Researcher: The binder covers a patch of strands, loop and helix on the GGDEF domain of the uncharacterized 76.5 kDa protein from the phbC 3' region of Thiocystis violacea.

The target sequence is GVHGLVIIDVDGSQGILNALGLTATEKLLRELESLLSKTMTPEESATRMDDFRYGLLAKRETLSKLEALASTLCQQLSGLKPQDRDIKLEVSVSVGVGLFDPPADDAFAMVSRAEKAAAGAKSAGGNQAHVWSA

The starting minibinder is SREELAKMFSEPFETFEELEEGYLAAREFAEQSDDEDVKEIFKVIRKNFKVARQWYEHGKRSKLKIAIQLVQNEMRELVS

Predicted structure:
Amino acid sequence: GVHGLVIIDVDGSQGILNALGLTATEKLLRELESLLSKTMTPEESATRMDDFRYGLLAKRETLSKLEALASTLCQQLSGLKPQDRDIKLEVSVSVGVGLFDPPADDAFAMVSRAEKAAAGAKSAGGNQAHVWSA
Amino acid sequence: SREELAKMFSEPFETFEELEEGYLAAREFAEQSDDEDVKEIFKVIRKNFKVARQWYEHGKRSKLKIAIQLVQNEMRELVS
Repeated sequence: GVHGLVIIDVDGSQGILNALGLTATEKLLRELESLLSKTMTPEESATRMDDFRYGLLAKRETLSKLEALASTLCQQLSGLKPQDRDIKLEVSVSVGVGLFDPPADDAFAMVSRAEKAAAGAKSAGGNQAHVWSA
Repeated sequence: SREELAKMFSEPFETFEELEEGYLAAREFAEQSDDEDVKEIFKVIRKNFKVARQWYEHGKRSKLKIAIQLVQNEMRELVS
């Protein structure tokens, strides 16, 4: 199979916090976590890496299926709406995948690649998924 | 034994200290094995454990959580 770290980074996090405040932002992130959980396999777990960043260690049969996971996560999580329907806020995520070949690579490389891919997705305008490539 | 290690590795590790205890047990198992697959898997475990230790020592808590999960998955494979 193909192994990697999938980083999910909420776009415009400061703007979300400014618009919703701390409590409503945490409620939105709880919904994000719930939706993320529904997309994962029972053997997978997600780690909250930062206030607005999540990491998922994933293994799929092919690169294409791992790319599909990243795209699906981006689409599903970017559909989130604040619980307060009076607040008009567009929520999106940037997703980065860092591939990991255990004989040649280590956790440093995997995390670095995922971070670079997520940053690339965010720099390209957000609301998209990138897979790191050499 | 393989069965005892599988039980040890089944519950999620929460701390670097738990990971380190598991690492030492995995190392002993691999040192006693003649199975080349076991030895190859342990080389991966050792490499990533060193990364986890570095992140622990430098206070990289988020990255450490990822590394703990990764290394424990590799430990489960070692004894599967």

Modeller: The binder's third helix meets the target loop and helix around P102 to V111, while its fourth crosses the strands bearing T47, M49 and L57. All structures and binding effects here come from computed models of the complex, not measurements.

Researcher: The first trial changes the binder by W to I at position 55, K to F at 63 and Q to A at 69. W55 touches target A107, F108 and V111, K63 meets target V111 and E115, and Q69 hydrogen-bonds to target S45. Is predicted affinity gained or lost?

Modeller: Much is lost, and no reliable pose emerges. Removing aromatic packing and polar contacts together may be responsible.

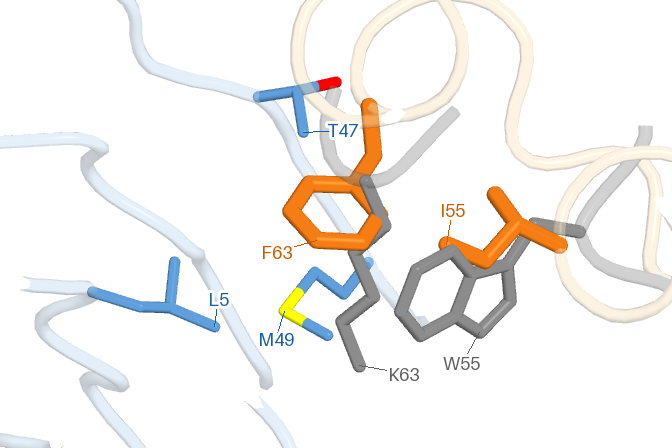
K to F at 63 and W to I at 55 appear near target L5, T47 and M49 (blue), old side chains gray and new orange, with the old binder overlaid on the new pose. The close-ups each come from a single predicted structure, whose polar contacts are dashed; the text goes by what most predictions agree on, which may be fewer bonds.

Researcher: Next come V to I at position 44, K to M at 47 and W to F at 55. V44 touches target P102, and K47 target P103 and D106. Does this damage binding?

Modeller: No, predicted binding improves slightly, making this the parent sequence. I44 and M47 pack against those same residues, while F55 keeps only target F108. No single replacement can be credited.

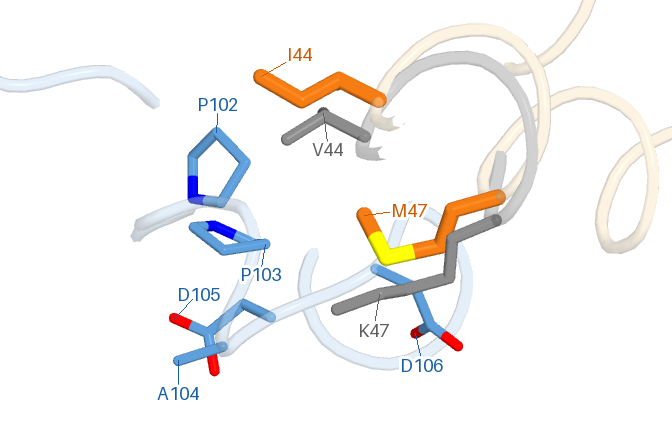
K to M at 47 and V to I at 44 appear beside target P102 to D106.

Researcher: Would Q to Y at position 69 be better or worse? The glutamine hydrogen-bonds to target S45 and T47 and touches L57.

Modeller: Worse, by prediction. Tyrosine merely rests against target S45, and binder I66 loses target G55. The ring is probably too bulky here.

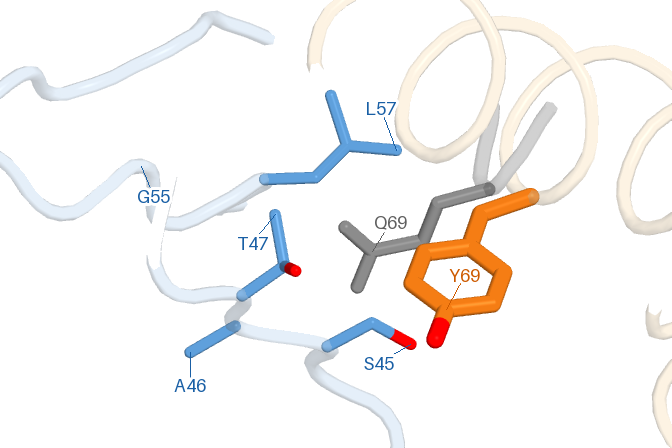
Q to Y at 69 is shown with target S45, T47 and L57.

Researcher: Take V to L at position 51, S to W at 62, K to N at 63 and L to Q at 70. On the target, V51 touches D106 to F108, S62 touches M49, K63 pairs with E115, and L70 covers L57, F100 and A107. Does affinity rise or fall?

Modeller: Predicted affinity falls sharply, and the binder's placement is uncertain. Crowding, lost charge or a polar group in a hydrophobic patch could each contribute.

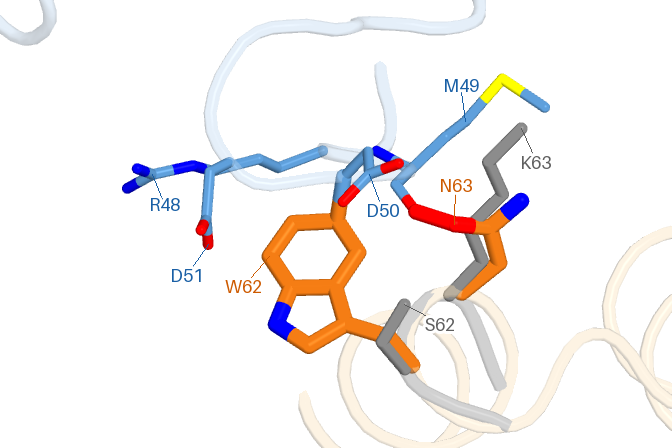
S to W at 62 and K to N at 63 are overlaid near target R48 to D51.

Researcher: What about N to L at position 48, V to Y at 51, K to F at 63 and I to M at 66? N48 hydrogen-bonds to the target's A107 backbone, and I66 touches target L5, T47, M49 and G55. Does binding suffer?

Modeller: Badly, in the prediction, with no trustworthy pose. Leucine cannot supply asparagine's side-chain hydrogen bond, though that is only one possible cause.

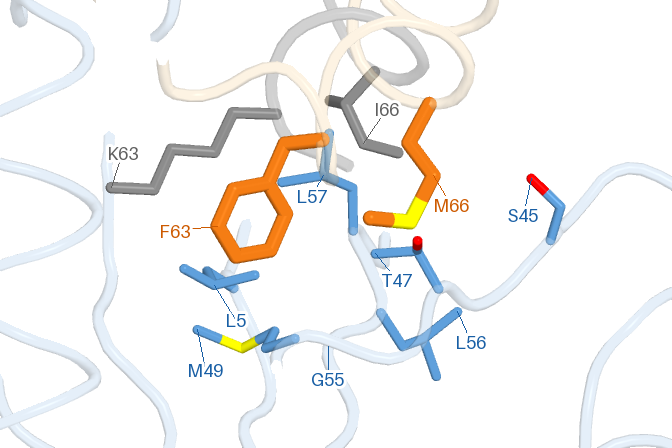
I to M at 66 and K to F at 63 are overlaid near target L5, T47 and M49.

Researcher: Would Q to S at position 69, shortening the side chain that bonds to target S45 and T47, help or hurt?

Modeller: Neither, by prediction, so the parent sequence stays. Serine hardly reaches them, suggesting that glutamine's hydrogen bonds bring little net benefit.

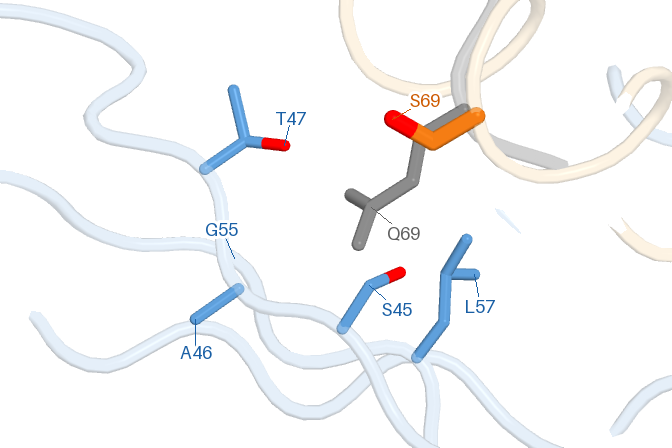
Q to S at 69 is shown with target S45, T47 and L57.

Researcher: M to K at position 47 restores lysine where methionine lies against target P103 and D106. Is affinity gained or lost?

Modeller: Predicted affinity is about unchanged, and methionine stays. Lysine hydrogen-bonds to the target backbone at P102, P103 and D105, so this loop seems to accept either chemistry.

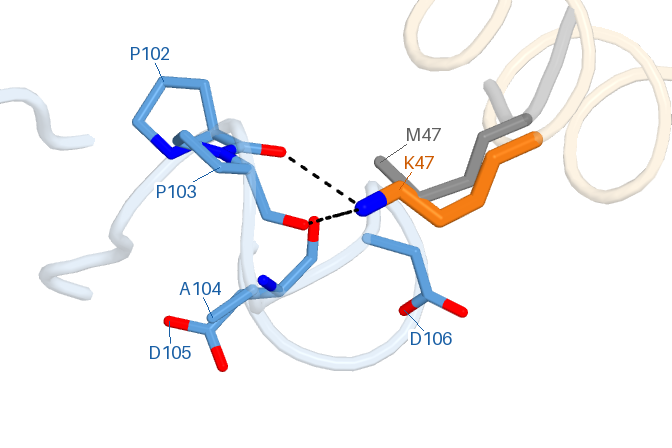
M to K at 47 appears beside target P102 to D106.

Researcher: Consider I to F at position 66, L to M at 70 and E to M at 74. I66 and L70 lie on the target strands, while E74 grazes target F100. Is that damaging?

Modeller: Yes, modelled binding suffers greatly. F66 keeps its partners, but M70 trades target A107 for H3, and binder Q69 loses its bond to the target's S45 backbone. Altered side-chain shapes may unsettle the helix's fit.

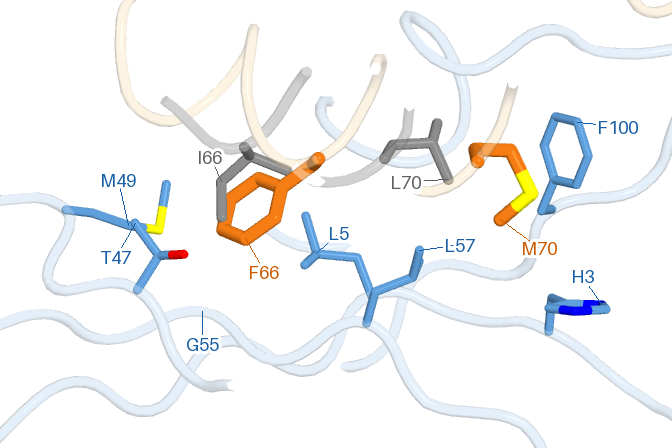
I to F at 66 and L to M at 70 appear with target H3, L5, M49 and F100.

Researcher: Would S to M at position 62, K to N at 63 and E to V at 74 be better or worse? The originals sit by target M49, E115 and F100, respectively.

Modeller: Far worse, by prediction, with no dependable pose. Losing the salt bridge to target E115 or crowding M49 might explain it.

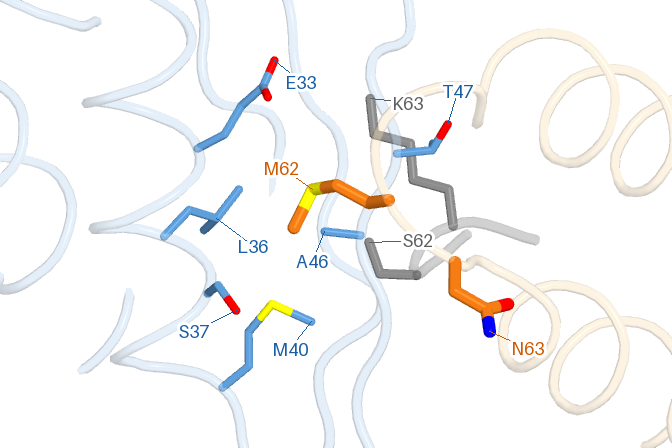
S to M at 62 and K to N at 63 are overlaid near target E33, L36 and M40.

Researcher: Q to V at position 69 removes the amide that bonds to target S45 and T47. Does affinity rise or fall?

Modeller: Predicted affinity rises, and this becomes the parent sequence. Valine nestles against target T47 and L57, while binder N73 now hydrogen-bonds to target S45 and binder I66 reaches target L57. A compact hydrophobic group apparently fits these strands better than glutamine, serine or tyrosine.

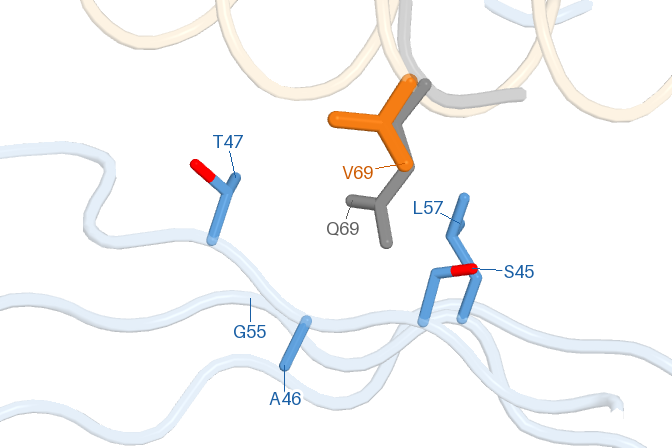
Q to V at 69 is shown with target S45, T47 and L57.

Researcher: Next are I to A at position 66, V to M at 69 and L to M at 78. The first two touch the target strands, and L78 has no steady contact. Does binding suffer?

Modeller: No, predicted binding is stable, and the parent sequence stays. A66 retains only target M49, while M69 spans target S45 to T47 and L57, so a loss and a gain may cancel.

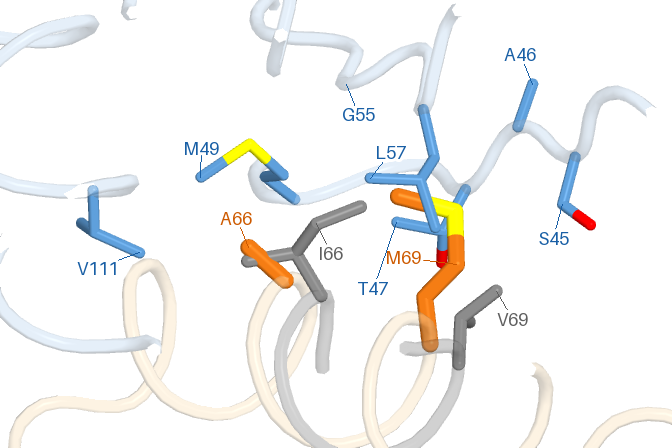
I to A at 66 and V to M at 69 appear with target S45, T47, M49 and L57.

Researcher: Would N to M at position 48, where asparagine bonds to the target's A107 backbone, help or hurt?

Modeller: It is predicted to hurt greatly, leaving no reliable pose. Methionine is longer and lacks the amide, so fit and hydrogen bonding may both suffer.

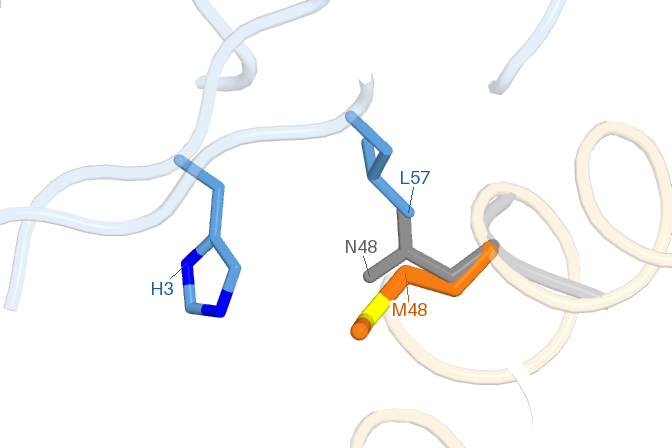
N to M at 48 is overlaid near target H3 and L57.

Researcher: Does K to R at position 65, where lysine touches target M49, gain or lose affinity?

Modeller: Neither, by prediction, so lysine stays. Arginine adds a hydrogen bond to that residue's backbone, and the contacts don't explain why nothing is gained.

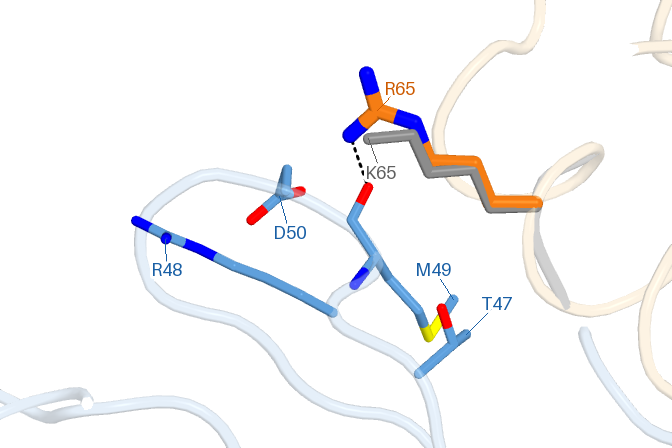
K to R at 65 appears beside target T47 to D50.

Researcher: Take M to E at position 8, I to T at 41, K to R at 63 and V to M at 69. The first two lack steady target contacts, K63 meets target V111 and E115, and V69 target T47 and L57. Is binding damaged?

Modeller: No, predicted binding improves slightly, and all four enter the parent sequence. R63 keeps the salt bridge, M69 adds target S45 and A46, and binder I66 exchanges target T47 and L57 for V111. Broader packing at 69 may help, but no replacement is isolated.

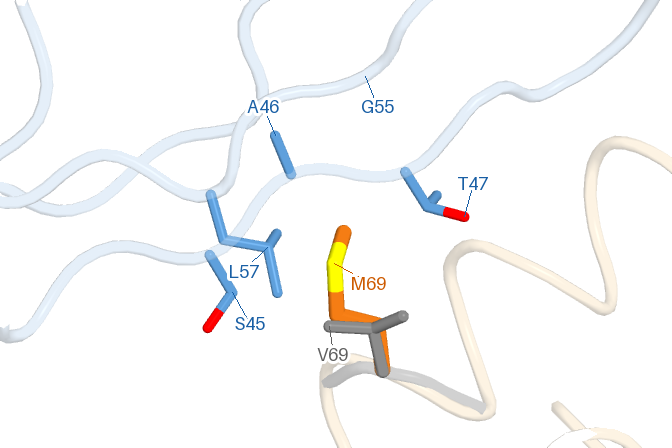
V to M at 69 is shown with target S45, A46, T47 and L57.

Researcher: Would N to V at position 48, again at the hydrogen bond to target A107, be better or worse?

Modeller: Worse, by prediction. Valine touches target F100 and A107, but that packing apparently cannot make up for the lost bond.

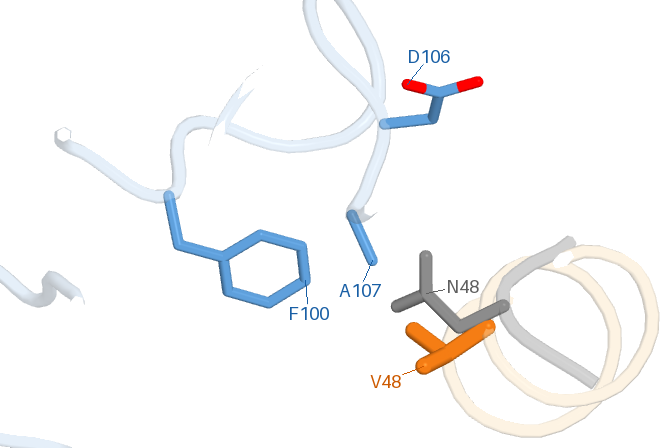
N to V at 48 appears with target F100, D106 and A107.

Researcher: Which design comes out best overall?

Modeller: The one carrying E8, T41, I44, M47, F55, R63 and M69. It is predicted to bind far better than the start, with a confidently modelled interface.

Its sequence is SREELAKEFSEPFETFEELEEGYLAAREFAEQSDDEDVKETFKIIRMNFKVARQFYEHGKRSRLKIAIMLVQNEMRELVS

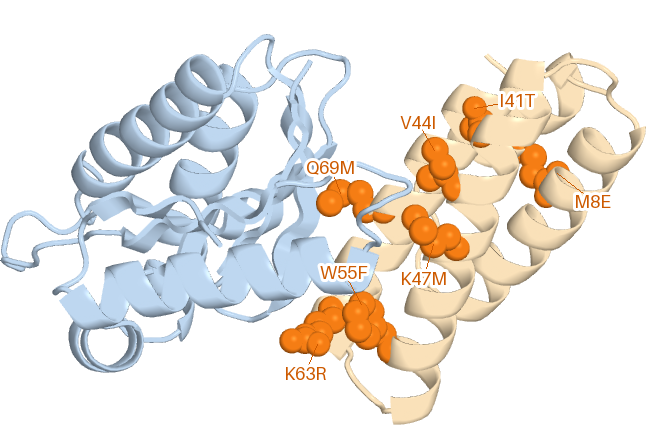
The final complex has the target pale blue and the binder pale orange, with side chains that differ from the start as orange spheres.

Researcher: What does this target want from a binder?

Modeller: The predictions most clearly favor asparagine at binder position 48, bonding to the target's A107 backbone, and an aliphatic side chain at 69, over target T47 and L57. Valine there helps on its own, whereas methionine appears only in combinations.

The favored design surrounds these with hydrophobic contacts: I44 on target P102, V51 and F55 on target F108, and I66 and L70 across the strands. It keeps a small serine at 62 and a positive charge at 63 facing target E115. Evidence for these comes from combined replacements, so it is less certain. Binder position 47 accepts methionine or lysine, and 65 lysine or arginine.

The predictions argue against hydrophobic replacements at 48 and tyrosine at 69. More tentatively, they disfavor removing the charge at 63, adding bulk at 51, 62 or 66, and replacing leucine at 70.